Biochemist: The target is a YgjP-like metallopeptidase domain-containing protein from Acetobacteraceae.

Its sequence is: MNSFPSTPVIWKRSTKAKRITLRIEPVDGNIVLTLPPRATQAQAMAFLQEHGEWVAKALASLPPKTLLKAGHSIPIEGQLAPIIHEPEAKRGCWLDDEGLHVSGAAEHTERRVRDFLHKLASKRLNNSVRHYSGAMQLFPKRVDLRDVRSRWGSCTREGRIMLSWRLVFTPPHIRDYVVIHELAHLEHFNHSPAFWTLVERFCTKGASGRLAAERWLRNNGTALLRIA

The starting nanobody is: EVQLVESGGGLVQAGGFLRLSCELRGSTFSIIDMAWFRQAPGKEREFVAGMDDGILLSEFVKGRFTISRDNAKSTVYLQMSSLKPEDTAIYFCARVNFQLSSNPLRDADYWGRGTQVTVSS

Predicted starting complex, target first:
């Protein structure tokens, strides 16, 4: 009930869900089942049992967690940066060619690195949105940065764009692809050929660049979810 | 050029089973997110099931159908059991990038040509 076989199962009922979903939550490696209002736990358990090999393979394929502490390395804008603890430094946290430096007591390292990364993400993503919004002449009503573990971005019909702050870990051209993708939904609320023509017009290297970015996120995205 | 090719359809008696295949061809994509849809005569196309490496989705009212994949063959399967005449439809596969999509039917692309499934009484 609460495990399968030894992995914890988290049950979520959602009034907005229309389908049973089964996912592996990367942060803790838990199985998450989301049920629509009329789905039963028995139906969801049957779904889980039918897909047991997928679950086992997905769990075995989880990248190792990357901790935000000295001695670990994280990709920042696609460049691997070691976390370097310098307790005596006067600067709080800064990034240079040697890595991401953090001062103060070791117990504060994770928080200081996380705060630095969130601030950097906000700066880079907002700049990218501003740039492409102007270039494309598509203006969102609102842009939010979130720690949403199931998507890199989304756009509502009302023009509200969400972007994962974890895009700061991706090379800039990958981050920019996601920004362009979500801005394009302000004009085409679908994935029609017209939508893709618009996206490819603004992506670096056009269609090949878009397809490469999709492949990059598929191949590398889960590891980025395993950071902190 | 990316091409999704469905196969495995045909005529089957009620209560029978079929396994549909959707193969990705002509691409450097070795893994894409794929979903199954169907369209009965005179009806709107509807989602059946979808799968990527991190998310499985199934229309719970279609509990007789199971989705699976073989990444080495770049193929996604739809195992259909206890088939009923109302399952008669053209079955399509398509790509859906579940990490950038909230509505599979809206956001599907690279549609295959479909494979006919006919369930006789």
């Amino acid at each position: 009930m609460n495990s399968f076989p030894s992995t914890p199962v988290i049950w979520k009922r959602s009034t907005k869900a229309k389908r049973i979903t089964l996912r592996i939550e990367p942060v803790d490696g838990n199985i998450v089942l989301t049920l629509p209002p009329r789905a039963t736990q028995a139906q969801a358990m049957a779904f889980l049992q039918e897909h047991g090999e997928w679950v086992a393979k997905a769990l075995a394929s989880l990248p190792p967690k990357t901790l935000l502490k000295a001695g670990h390395s994280i990709p920042i804008e696609g460049q691997l940066a070691p976390i370097i603890h310098e307790p005596e430094a006067k600067r709080g946290c800064w990034l240079d060619d040697e890595g991401l430096h953090v001062s103060g007591a070791a117990e504060h390292t994770e928080r200081r690195v996380r705060d630095f990364l969130h601030k950097l993400a906000s700066k880079r993503l907002n700049n990218s949105v501003r740039h492409y919004s102007g270039a494309m002449q598509l203006f969102p009503k609102r842009v939010d940065l979130r720690d949403v573990r199931s998507r890199w971005g989304s756009c509502t019909r009302e023009g509200r764009i969400m972007l994962s702050w974890r895009l700061v870990f991706t090379p800039p051209h990958i981050r920019d692809y996601v920004v362009i993708h979500e801005l394009a939904h302000l004009e085409h609320f679908n994935h029609s050929p017209a939508f893709w023509t618009l996206v490819e017009r603004f992506c670096t290297k056009g269609a090949s660049g878009r397809l490469a970015a999709e492949r990059w996120l598929r191949n590398n995205g889960t590891a980025l979810l395993r950071i902190a | 050029e990316v091409q999704l090719v469905e196969s495995g359809g045909g005529l089957v008696q009620a209560g029978g089973f079929l396994r549909l295949s959707c193969e990705l061809r002509g691409s450097t994509f070795s893994i894409i997110d794929m979903a199954w849809f169907r369209q009965a005569p005179g009806k709107e196309r509807e989602f059946v099931a979808g799968m990527d490496d991190g998310i499985l989705l199934s229309e719970f009212v279609k509990g007789r159908f199971t989705i699976s994949r073989d990444n080495a063959k770049s193929t996604v399967y739809l195992q259909m059991s206890s088939l009923k005449p109302e399952d008669t439809a053209i079955y399509f596969c398509a790509r859906v990038n579940f990490q950038l999509s909230s509505n599979p039917l809206r956001d599907a692309d690279y549609w295959g040509r479909g494979t006919q499934v006919t369930v006789s009484s």

Structural biologist: All structures and binding outcomes here are predictions, with no measurements behind them.

Biochemist: Numbering straight along each chain, what do D53N and S58I in the nanobody's CDR2 do?

Structural biologist: This mutant is predicted to bind more tightly and becomes the working design. Binder S58 has a backbone hydrogen bond with target I20 and rests against target F47. I58 lacks that bond in this model but meets both F47 and H51 of the target, so a larger nonpolar side chain may suit those rings. Position 53 only grazes the target either way, though neither edit is tested alone.

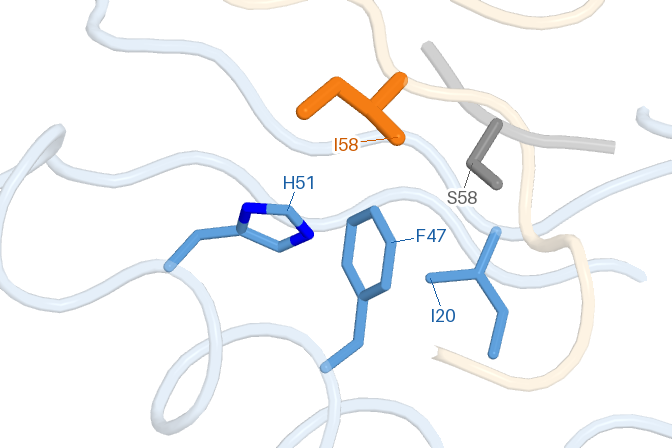
S58I with target I20, F47 and H51, showing the old side chain in gray, the new one in orange and target residues in blue. In every panel, a dashed line is a polar contact in that particular model; a bond that most other predictions lack is treated as absent in the text.

Biochemist: What about D107E and Y110R in CDR3?

Structural biologist: Predicted affinity is far lower. Binder D107 lies against target H191 and forms a backbone hydrogen bond with it, while Y110 brushes target R210. A longer acid might fit poorly, and arginine might repel R210, but the mutant has no reliable pose to check this against.

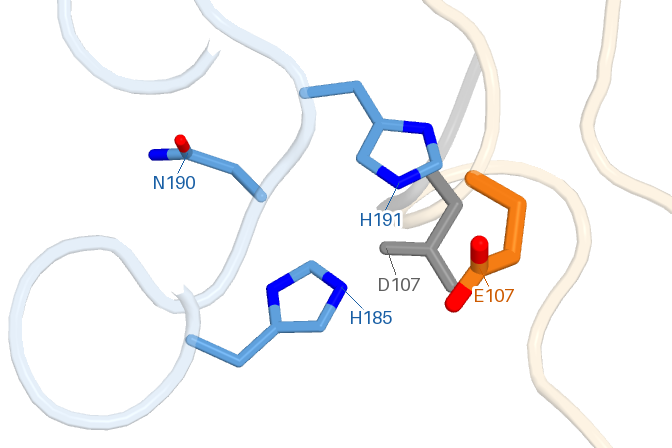
D107E, overlaid on the earlier design's pose, with target H185, N190 and H191.

Biochemist: And L56G in CDR2 with Q99W in CDR3?

Structural biologist: That pair is predicted to bind far worse. Binder L56 sits against target W54, and Q99 both contacts target W152 and hydrogen-bonds to it, partly backbone to backbone. Glycine removes a nonpolar side chain, and tryptophan replaces an amide with a bulky ring. Either could be responsible, and the mutant cannot be placed with confidence.

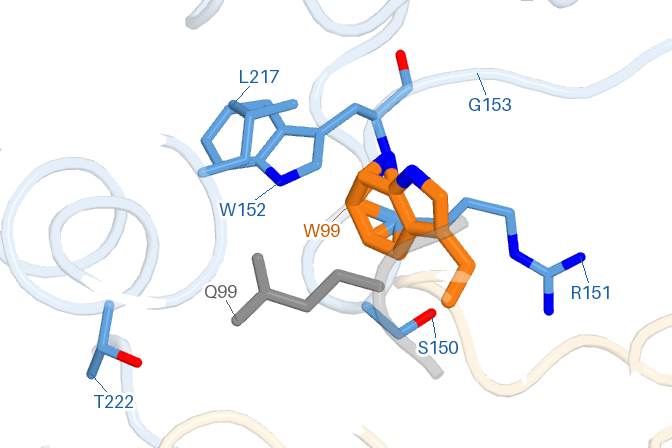
Q99W with target residues including R151, W152 and G153.

Biochemist: How does G54F in CDR2 fare?

Structural biologist: It is computed to be favorable and joins the working design. Glycine hardly reaches target I24. Phenylalanine makes a backbone hydrogen bond with it and nestles among target I24, A58, L62 and T222, probably filling a largely nonpolar hollow. The pose also shifts: binder L56 gains a backbone bond with target L22 and binder D52 one with target W54, while binder E46 loses a salt bridge to target R19. The benefit may therefore extend beyond the ring itself.

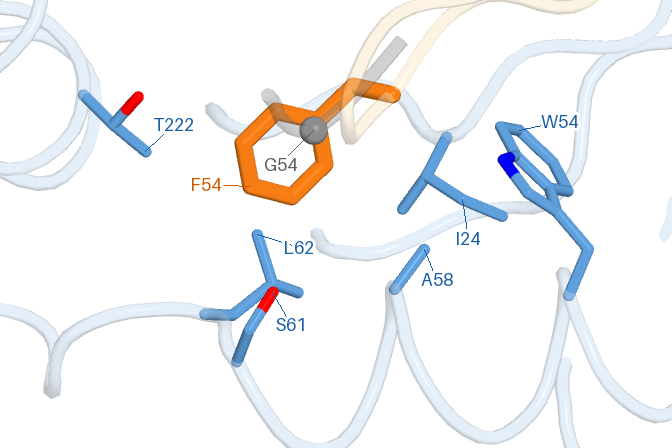
G54F with target I24, W54, A58, S61, L62 and T222.

Biochemist: What happens with D107I in CDR3?

Structural biologist: It is predicted to bind more weakly. Isoleucine loses aspartate's backbone hydrogen bond to target H191 and scarcely meets that residue. Binder R106 also loses its backbone bond with H191, and binder D109 its hydrogen bond to target W196. Aspartate may help hold this stretch of loop in position.

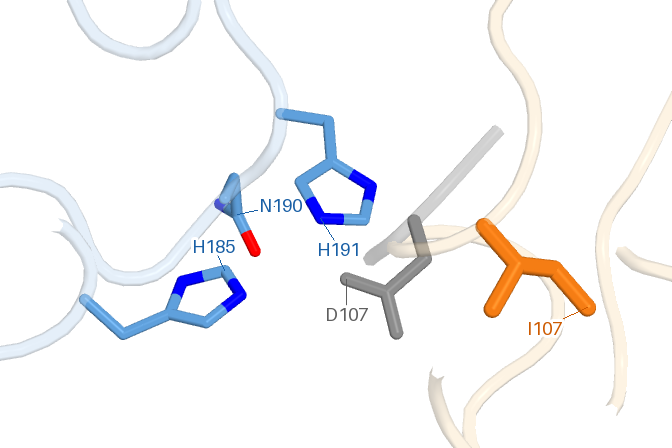
D107I with target H185, N190 and H191.

Biochemist: What about T28W in CDR1 with M51W in CDR2?

Structural biologist: The mutant is inferior by the score. Binder T28 has no stable contact, whereas W28 reaches target L211. However, binder M51 leans on target W54, and W51 finds no lasting partner. Some packing against target R19 and L22 disappears too. These losses may outweigh the new contact.

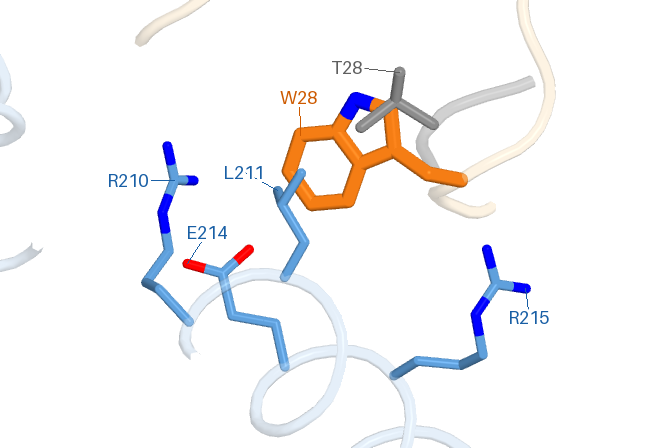
T28W with target R210, L211, E214 and R215.

Biochemist: And D33S in CDR1 with D109N in CDR3?

Structural biologist: Together they are computed to be strongly unfavorable. Binder D33 forms a salt bridge with target R218, which serine cannot replace. Binder D109 hydrogen-bonds to target W196, while asparagine only skims W196 and H191. Both edits remove a negative charge and a polar interaction, so I can't apportion the loss.

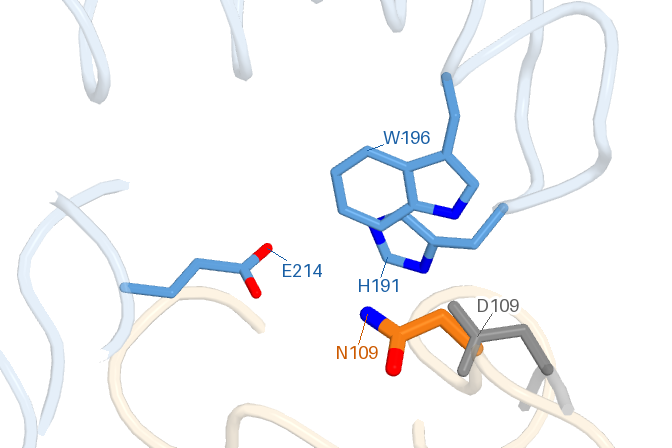
D109N with target H191, W196 and E214.

Biochemist: What do D52S in CDR2 and R95G in CDR3 give?

Structural biologist: Predicted affinity is lower. Binder position 52 keeps its backbone hydrogen bond to target W54. Removing binder R95 relieves a close approach to the like-charged target R210, but sacrifices a salt bridge with target E214. Binder R106 and D107 also lose backbone bonds to target H191. The missing bridge or a floppier loop could explain this, although D52S may contribute.

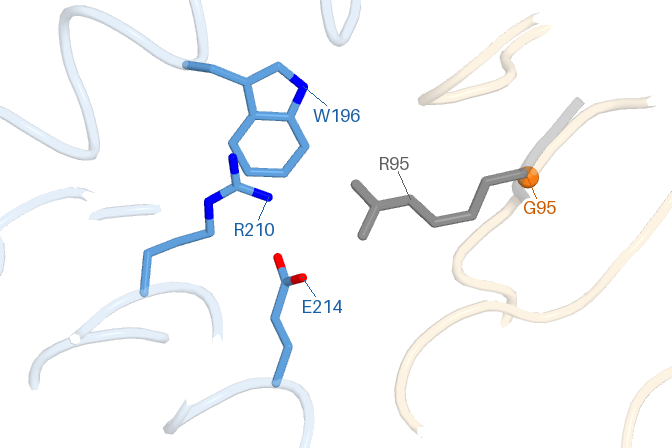
R95G with target W196, R210 and E214.

Biochemist: How about D33Y in CDR1 with N53P in CDR2?

Structural biologist: This mutant is predicted to bind far more weakly. Tyrosine cannot keep binder D33's salt bridge with target R218. Binder N53 only brushes target W54 and A58, but proline could distort the backbone next to binder F54. Without a trustworthy pose, both explanations are tentative.

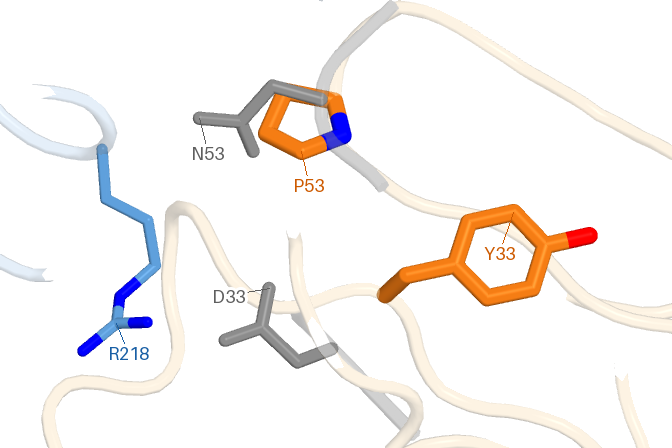
N53P and D33Y with target R218.

Biochemist: What does Y110N in CDR3 do?

Structural biologist: Predicted affinity is essentially unchanged, and the working design keeps tyrosine. Binder Y110 has only a glancing contact with target R210, and asparagine has no steady one, so the ring seems to contribute little here.

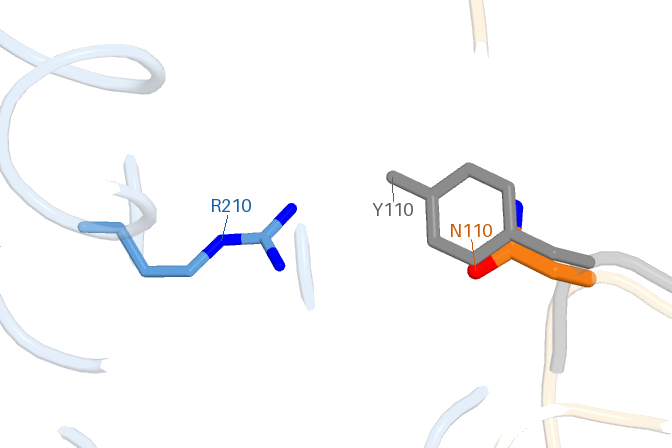
Y110N with target R210.

Biochemist: And L57M in CDR2 with F98M in CDR3?

Structural biologist: The pair is predicted to bind worse. Binder position 57 stays against target R19, and 98 loses only a faint contact with target R151, which explains little. Nearby, though, binder Q99 loses its backbone bond with target W152, and binder L56 and L100 lose packing against target L22 and H181, respectively. The effect may be indirect.

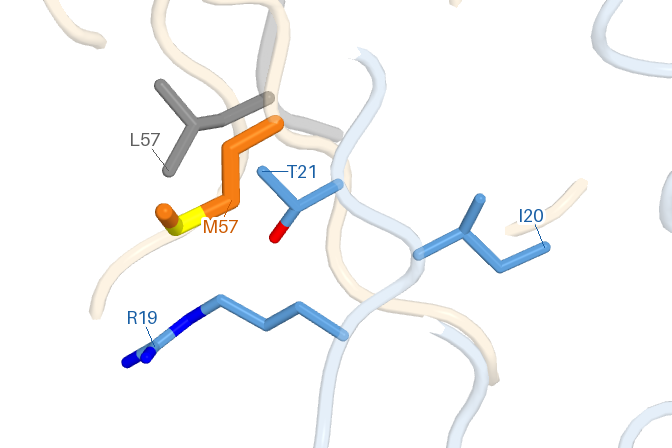
L57M with target R19, I20 and T21.

Biochemist: What about S101D in CDR3?

Structural biologist: It is far inferior by the score. Serine hardly meets target R151, while aspartate forms a salt bridge with it. Yet binder E59 loses its bridge to target R19, and binder D109 loses its bond to target W196 and sits near the like-charged target E214. The new charge pair apparently comes at a greater cost elsewhere.

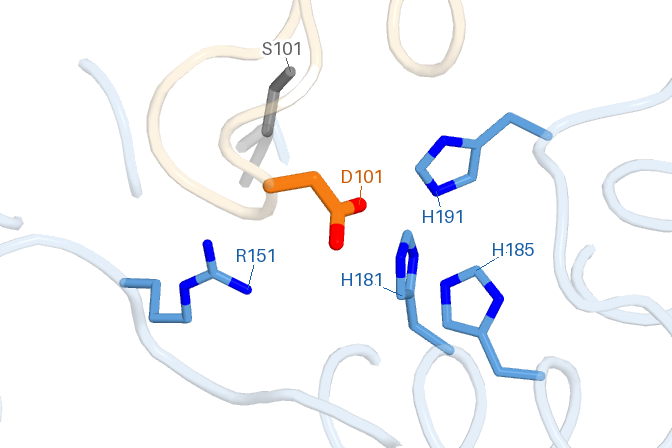
S101D with target R151, H181, H185 and H191.

Biochemist: How do N53D and I55L in CDR2 fare?

Structural biologist: The mutant is predicted to bind better and becomes the working design. Binder N53 is barely in contact, but the restored aspartate forms a salt bridge with target R218. It lacks that bridge in the starting design, so the shifted pose may enable it. Binder I55 grazes target L22, R23 and W54, whereas leucine settles against R23. Some contacts with target W54 and H191 are lost, and either edit could supply the net gain.

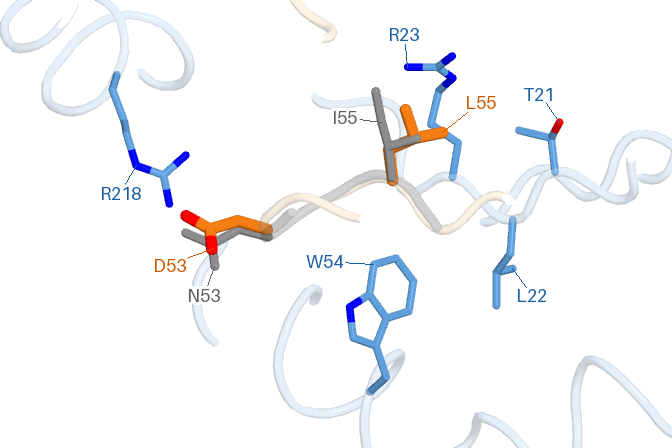
I55L and N53D with target T21, L22, R23, W54 and R218.

Biochemist: And L57Y in CDR2 with S101Y in CDR3?

Structural biologist: Predicted affinity is much lower. Binder L57 now rests on target T21, and S101 lightly touches target R151. Tyrosine might crowd either site, but there is no dependable pose to show it.

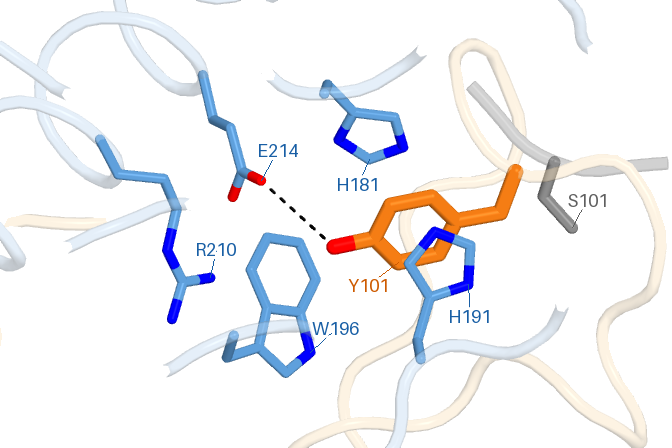
S101Y with target H181, H191, W196, R210 and E214.

Biochemist: Which design comes out best overall?

Structural biologist: The one carrying G54F, I55L and S58I, with position 53 back at aspartate. It is predicted to bind far more tightly than the start, with moderate confidence in the modelled interface.

Its sequence is: EVQLVESGGGLVQAGGFLRLSCELRGSTFSIIDMAWFRQAPGKEREFVAGMDDFLLLIEFVKGRFTISRDNAKSTVYLQMSSLKPEDTAIYFCARVNFQLSSNPLRDADYWGRGTQVTVSS

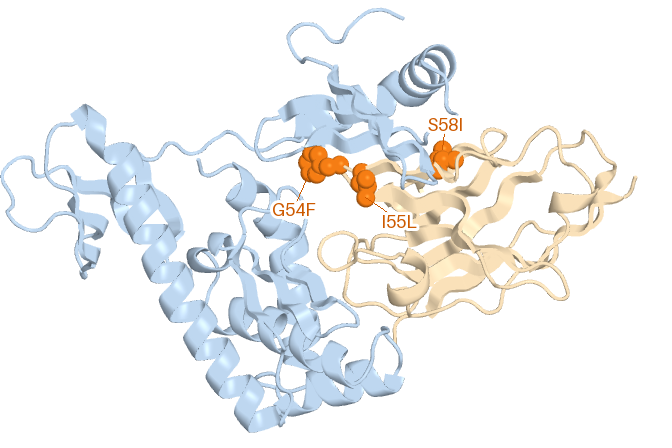
The final complex, with the target pale blue, the binder pale orange and side chains that differ from the start as orange spheres.

Biochemist: So what does this target want from a binder?

Structural biologist: The predictions favor a CDR2 that pairs its backbone with the target strand at I20, L22 and I24 and presents nonpolar side chains. The clearest case is binder F54, among target I24, A58 and L62. Binder L55 meets target R23, while L56 and I58 cover target F47.

They also favor complementary charges: binder D33 and D53 facing target R218, binder E59 facing target R19, and binder R95 facing target E214. In CDR3, they favor keeping the amide of Q99 at target W152, nonpolar L100 at target Y177 and H181, and the short acids D107 and D109 at target H191 and W196.

They disfavor isoleucine at binder 107 and aspartate at 101. Less certainly, because the edits come in pairs, they disfavor losing the acid at 33, glycine at 56 or 95, proline at 53, and large aromatics at 51, 57, 99 or 101. A new contact has to be weighed against what it displaces.